# Reshaping a minibinder for a GNAT acetyltransferase

A tryptophan sits beside a phenylalanine on a helix of our target, a GNAT family N-acetyltransferase from Bacillota. The site also takes in another helix, a cluster of aspartates and a loop bearing a second phenylalanine. Facing it is a 71-residue minibinder with two helices.

Target sequence: MITLKEITKDNFWDCIELTVSKDQEDFVTSNAISIAQSKVQPECIPLAIYHHDIMVGFVMYCLDVDDNEYWIYRFMIDEKYQNMGYGTQALEQVIERIKEDKTHHNIFVGAHRDGEVAINLYKNFGFEFNGQIFGHEHVMVLTY

Starting binder: EPVEITESQREFLEERLGDGEEQLEEAKEDFEEDMDDGDELDEEDYKYFMKRYRQKKEGIEVLKEDFGLNQ

The two are predicted to dock like this:
Amino acid sequence: MITLKEITKDNFWDCIELTVSKDQEDFVTSNAISIAQSKVQPECIPLAIYHHDIMVGFVMYCLDVDDNEYWIYRFMIDEKYQNMGYGTQALEQVIERIKEDKTHHNIFVGAHRDGEVAINLYKNFGFEFNGQIFGHEHVMVLTY
Amino acid sequence: EPVEITESQREFLEERLGDGEEQLEEAKEDFEEDMDDGDELDEEDYKYFMKRYRQKKEGIEVLKEDFGLNQ
Repeated sequence: MITLKEITKDNFWDCIELTVSKDQEDFVTSNAISIAQSKVQPECIPLAIYHHDIMVGFVMYCLDVDDNEYWIYRFMIDEKYQNMGYGTQALEQVIERIKEDKTHHNIFVGAHRDGEVAINLYKNFGFEFNGQIFGHEHVMVLTY
Repeated sequence: EPVEITESQREFLEERLGDGEEQLEEAKEDFEEDMDDGDELDEEDYKYFMKRYRQKKEGIEVLKEDFGLNQ
């Protein structure tokens, strides 16, 4: 069972030690940088992903104050725990949390073109590219 | 007050934040280089990129202060 827990003094170090494969390391944002970003953007909600008592990943989502849309700013499963269904379960819970806000109907995510695993996961949930490109990120949207 | 950390934790965090800062600067330089090659760059793309860039940079400095890394 996957649970999402806030980042605390007790789990911060485990969170920033999570790693992805070398093929995925070319992406700009790390967990440490995302947590740093949340220190100045209180609307960003960084969460550790747990399977029982084991931290397996990290996600940060945000109701962006400039465009008034929900964004998933970072989503990763540590390479040791990939392909075990944890990403699907975690993303399902994040989407359900966002959907509790009945005044919004879109969830946005930026995906690096070489992030094939994440893109395929997002597509399985109904995210589709919308044609926007912001730097090295291609925007995908889930409308509900 | 800075959070107490071990020397190994300090070194690890400094490395992670430094790598992230380097990656941020490289991304900014690449984006600005692409802008210079075209006169009709989408102004909203640049605003989006720079907003995220500034937020990450500012957050890094706050985090460094929290752990006493700006000595």

Every structure and every effect on binding described here is computed rather than measured.

## Step 1: p.Arg16Leu

Does p.Arg16Leu hurt or help binding? It is predicted to help, and it is kept. In the binder's first helix, Arg16 only grazes target Ile16, Thr19 and Ala32, whereas leucine settles against Ile16. A nonpolar side chain probably suits that greasy neighbor better, even though binder Leu13 loses touch with target Phe12.

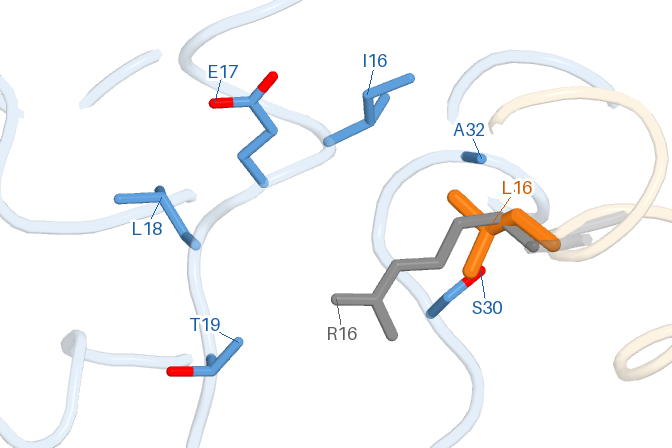
The p.Arg16Leu change, with the old side chain in gray, the new one in orange and target residues, including Ile16, Thr19 and Ala32, in blue. Each close-up shows one of several predicted models, with close polar atoms joined by dashes; only those that persist from model to model count as bonds in the text.

## Step 2: p.Leu17Met + p.Arg52Ile + p.Phe67Met

How is binding affected by p.Leu17Met + p.Arg52Ile + p.Phe67Met? Very negatively, the prediction says, so the set is dropped. Beforehand, binder Leu17 brushes target Ala32 and Ile33, while on the binder's second helix Arg52 rests on target Trp71 and Tyr73, and Phe67 on target Phe12 and Trp13. The variant cannot be placed reliably, and no single change can be blamed.

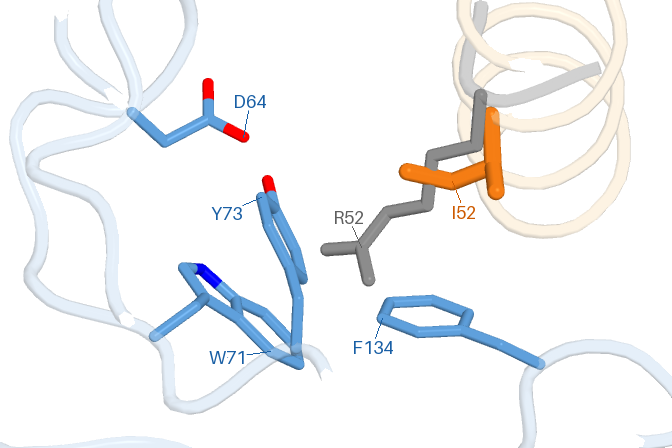
The p.Arg52Ile change near target Asp64, Trp71, Tyr73 and Phe134.

## Step 3: p.Gln9Glu + p.Arg52Tyr + p.Gln55Glu

Would p.Gln9Glu + p.Arg52Tyr + p.Gln55Glu be preferred over the best design so far? No, the existing design is predicted to bind far better, and it stays. Its Gln9 lies against target Trp13, and its Gln55 hydrogen-bonds to target Gln41. Adding two acids and removing an arginine may suit this acidic site poorly, but there is no trustworthy complex to check.

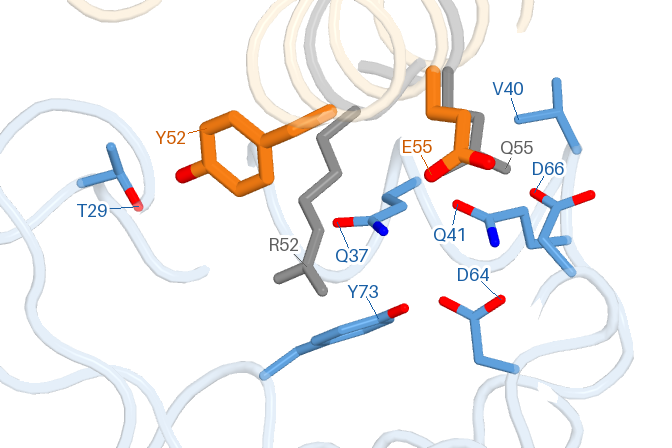
The p.Arg52Tyr + p.Gln55Glu changes among target Gln41, Asp64, Asp66 and Tyr73.

## Step 4: p.Tyr48Arg

Does p.Tyr48Arg hurt or help? It helps predicted binding and carries forward. On the binder's second helix, Tyr48 leans on target Phe134; arginine instead forms salt bridges with target Asp64 and Asp67. Binder Arg52 gains a bridge to target Asp66 but leaves target Tyr73, and binder Gln55 loses its hydrogen bond. Matching the aspartates' charge apparently outweighs those losses.

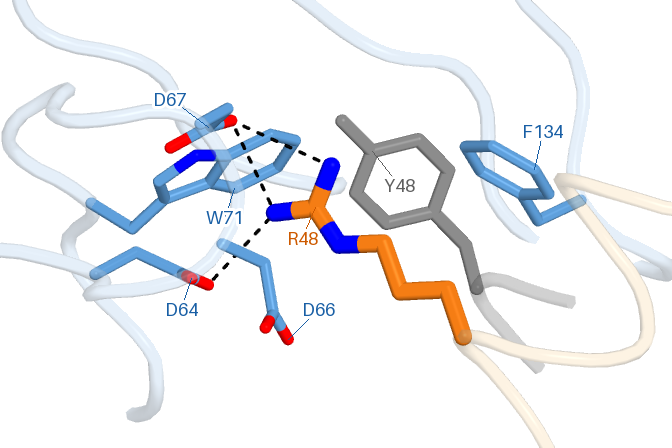
The p.Tyr48Arg change beside target Asp64, Asp66, Asp67 and Phe134.

## Step 5: p.Leu17Thr + p.Lys56Arg + p.Phe67Val

What does p.Leu17Thr + p.Lys56Arg + p.Phe67Val do to binding? Modelled binding falls sharply, and the changes are discarded. Binder Lys56 normally lies along target Ile33 and Gln37, but the variant has no dependable placement. Losing the binder's ring at 67 is one suspect, though this step cannot separate the three changes.

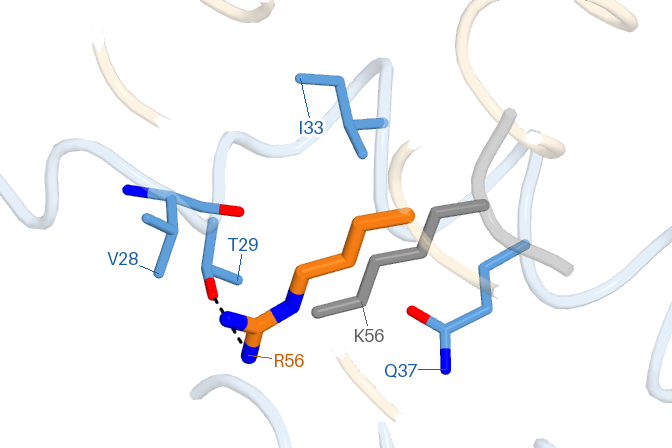
The p.Lys56Arg change near target Ile33 and Gln37.

## Step 6: p.Leu17Met + p.Gln55Tyr + p.Phe67Ala

Is p.Leu17Met + p.Gln55Tyr + p.Phe67Ala preferable for engaging the target? No, the best design so far is expected to bind far better and remains in place. Tyrosine adds bulk where binder Gln55 meets target Val40 and Gln41, and alanine removes the ring facing target Phe12 and Trp13. Either could matter, as could the methionine, but the new contacts are too uncertain to read.

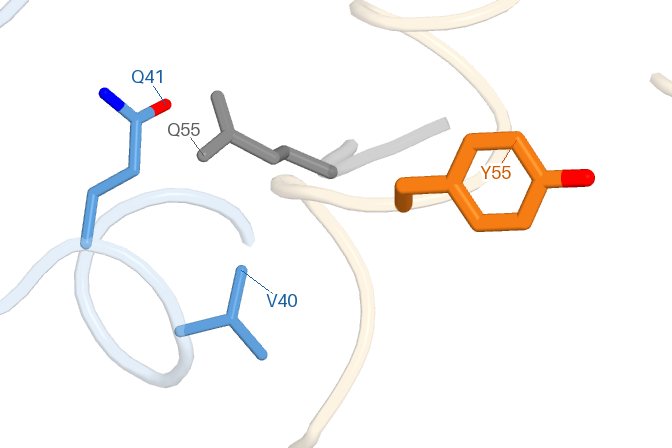
The p.Gln55Tyr change by target Val40 and Gln41, with the variant laid onto the earlier design's pose.

## Step 7: p.Asp45Val + p.Lys51Arg + p.Asp66Glu

Does p.Asp45Val + p.Lys51Arg + p.Asp66Glu hurt or help? It helps in the prediction, and all three second-helix changes are kept. Valine replaces a charged group against target Phe134, plausibly a better match for the ring. Binder Arg51 preserves the salt bridge to target Asp66, and the binder's longer Glu66 keeps its bridge to target Lys39 while also resting against it.

Elsewhere, binder Asp30, Arg48 and Phe49 pick up target His136, Asp66 and Phe134 respectively, while binder Arg52 gives up its bridge to target Asp66. The credit belongs to the set.

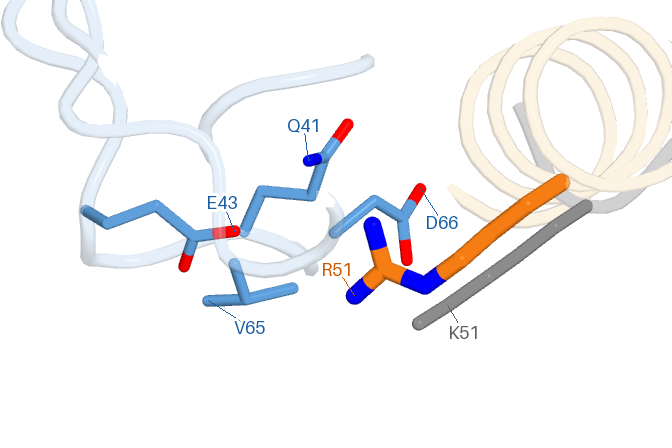
The p.Lys51Arg change near target Gln41, Glu43 and Asp66.

## Step 8: p.Leu41Gln

How is binding affected by p.Leu41Gln? It isn't, really, as modelled, so leucine stays. Neither side chain at this second-helix position makes lasting contact with the target.

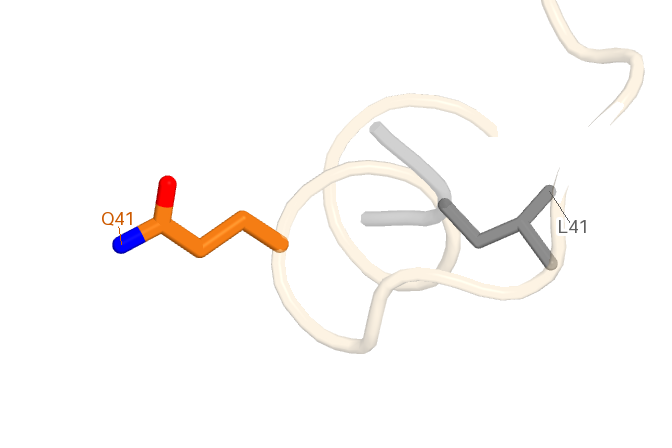
The p.Leu41Gln change, with the old binder laid onto the new pose and no target residue close enough to draw.

## Step 9: p.Val62Ser

Would p.Val62Ser be preferred? No, the best design so far has better predicted binding and keeps its valine. Binder Val62, on the second helix, presses against target Lys39, whereas serine only skims Lys39 and Val40. Binder Leu63 gains packing on that lysine as binder Glu66 loses it. A lysine's long hydrocarbon stem probably favors a nonpolar partner over a small polar one.

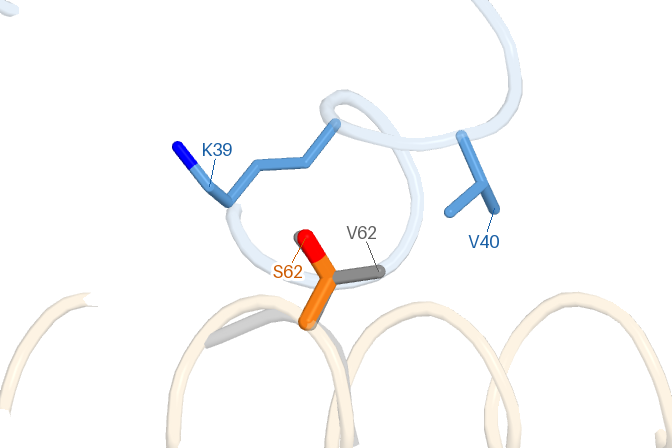
The p.Val62Ser change beside target Lys39 and Val40.

## Step 10: p.Gln9Trp

Does p.Gln9Trp hurt or help? It hurts predicted binding badly and is dropped. Gln9, on the binder's first helix, lies against target Trp13, and with tryptophan there no convincing complex emerges. The large ring may not fit, though no contacts are available to confirm that.

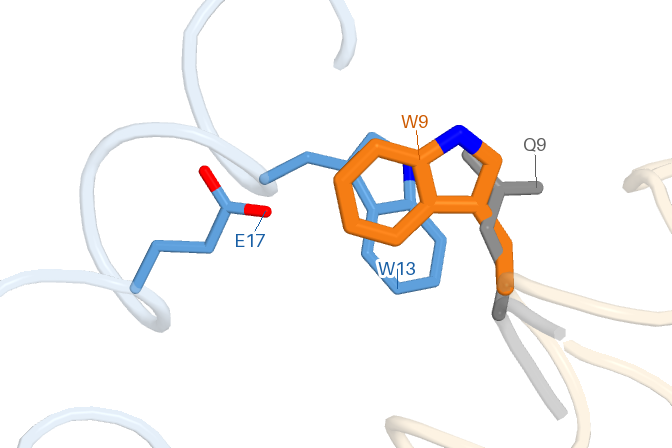
The p.Gln9Trp change next to target Trp13 and Glu17.

## Step 11: p.Phe67Ile

How does binding respond to p.Phe67Ile? Very negatively in the computation, so phenylalanine stays. Binder Phe67 nestles against target Phe12 and Trp13, while isoleucine holds no steady contact. Being hydrophobic seems insufficient without a ring's reach and flat face. That also fits the methionine, valine and alanine variants, although each carries other changes.

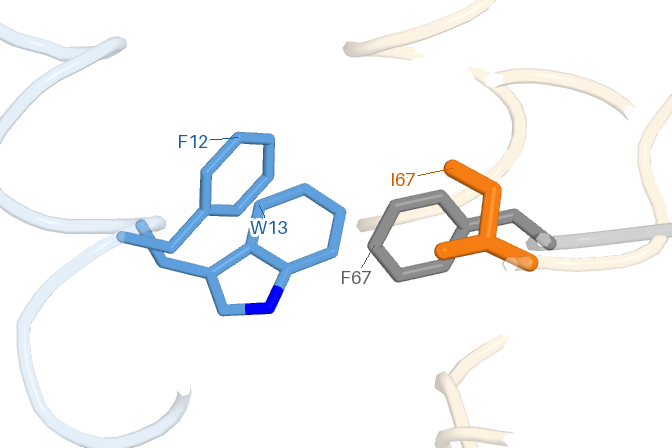
The p.Phe67Ile change facing target Phe12 and Trp13.

## Step 12: p.Leu41Gln + p.Gln55Ala + p.Phe67Tyr

Would p.Leu41Gln + p.Gln55Ala + p.Phe67Tyr be preferred over the best design so far? Yes, it is predicted to bind better, and all three changes carry forward. Binder Tyr67 keeps a ring against target Phe12 and Trp13. Binder Ala55 still touches target Gln41 but no longer Val40, and binder Glu66 loses its packing on target Lys39 while retaining the salt bridge.

The binder's own Gln41 has no steady partner and is neutral alone, which points toward position 55, position 67 or the combination. The contacts do not explain the gain.

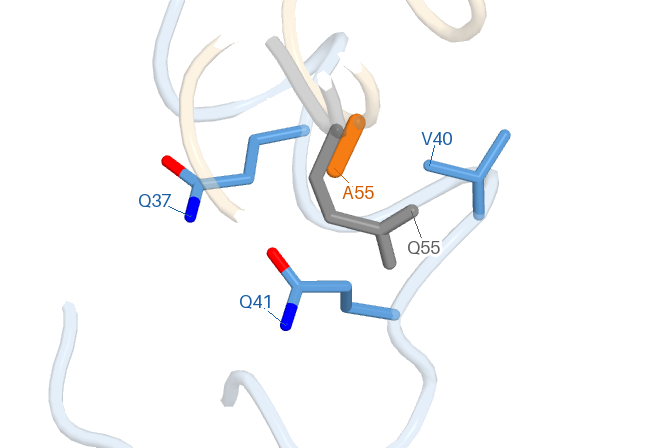
The p.Gln55Ala change near target Gln37, Val40 and Gln41.

## Step 13: p.Asp39Gly

Does p.Asp39Gly hurt or help? Neither, according to the prediction, and it is left out. This binder loop position has no stable hold on the target as aspartate or glycine.

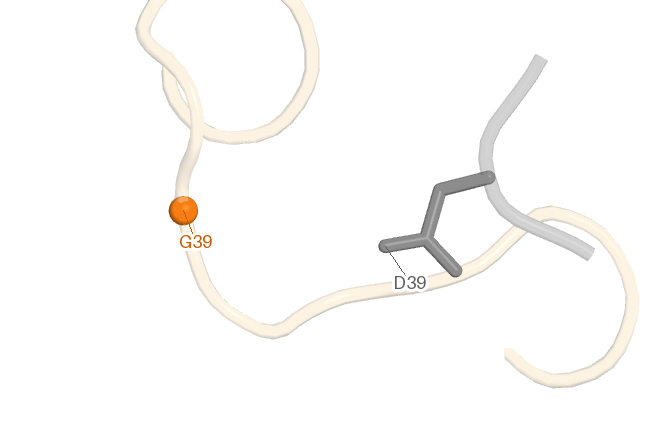
The p.Asp39Gly change, with the old binder laid onto the new pose and no target residue within drawing range.

## Step 14: p.Glu4Pro

How is binding affected by p.Glu4Pro? Computed binding hardly moves, so glutamate stays. The position lies in the binder's opening loop, where neither residue consistently reaches the target.

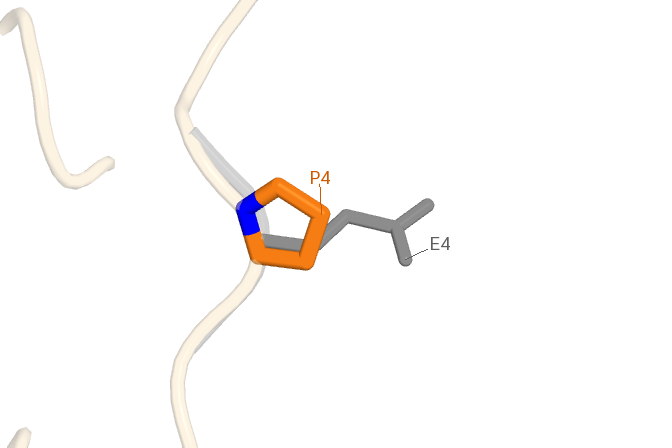
The p.Glu4Pro change, with no target residue near enough to show.

## Step 15: p.Asp30Glu

Is p.Asp30Glu preferable? No, neither version is expected to bind better, and aspartate is retained. From the binder's first helix, both acids touch and hydrogen-bond to target His136, so the extra length appears to add nothing.

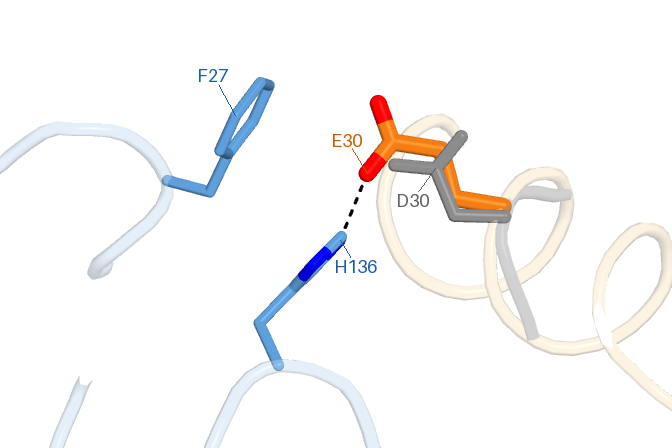
The p.Asp30Glu change near target Phe27 and His136.

## Step 16: p.Val62Ile

Does p.Val62Ile hurt or help? Neither, as predicted binding is about level, so valine remains. Isoleucine rests on target Lys39 as valine does, consistent with a preference for nonpolar side chains here. Binder Ala55 and Leu63 gain contact with target Val40 and Lys39 respectively, while binder Arg51 loses its packing against target Asp66.

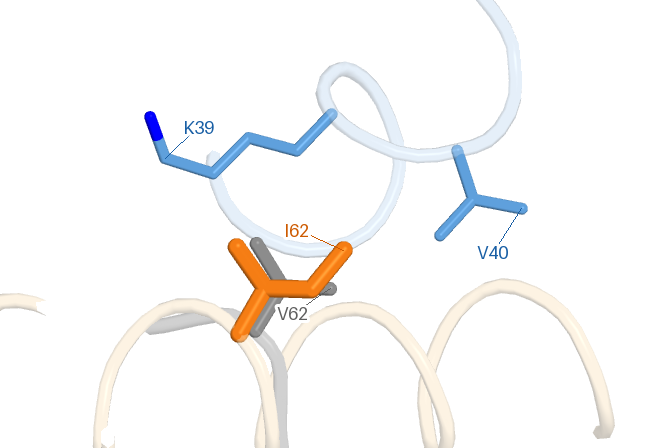
The p.Val62Ile change beside target Lys39 and Val40.

## The resulting design

The overall best comes from step 12 and carries p.Arg16Leu + p.Leu41Gln + p.Asp45Val + p.Tyr48Arg + p.Lys51Arg + p.Gln55Ala + p.Asp66Glu + p.Phe67Tyr. It is predicted to bind far better than the start, with a confidently modelled interface.

Final binder: EPVEITESQREFLEELLGDGEEQLEEAKEDFEEDMDDGDEQDEEVYKRFMRRYRAKKEGIEVLKEEYGLNQ

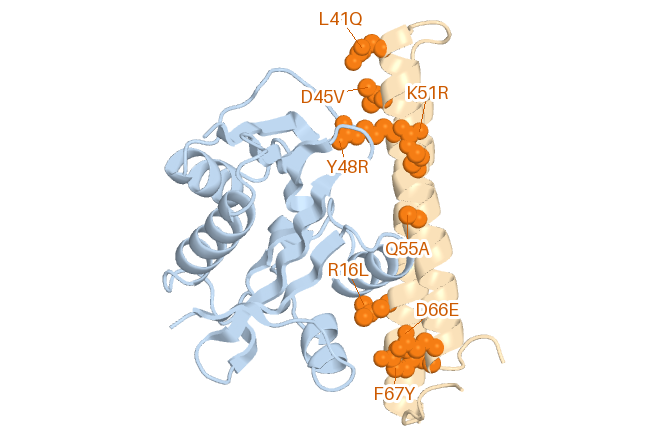
The whole final complex, with the target pale blue, the binder pale orange and side chains that differ from the start as orange spheres.

## What this target wants

The predictions favor an aromatic ring at binder position 67, against target Phe12 and Trp13, with binder Ile5, Gln9 and Leu13 also gathered around that tryptophan. They favor positive charge opposite target Asp64, Asp66 and Asp67, supplied by binder Arg48, Arg51 and Arg52, of which only Arg48 is tested alone.

Nonpolar side chains are favored at binder 16, against target Ile16, and at binder 62, against target Lys39. Binder Val45 on target Phe134 fits that theme, though its evidence comes from a combined step. Acids at binder 30 and 66 pair with target His136 and Lys39.

The predictions argue against a nonaromatic residue at binder 67, tryptophan at 9 and serine at 62. Every variant replacing binder Leu17, Arg52 or Lys56 also fares far worse, but always alongside other changes. The single changes tried at binder 4, 39 and 41, which lack steady target contacts, make little difference.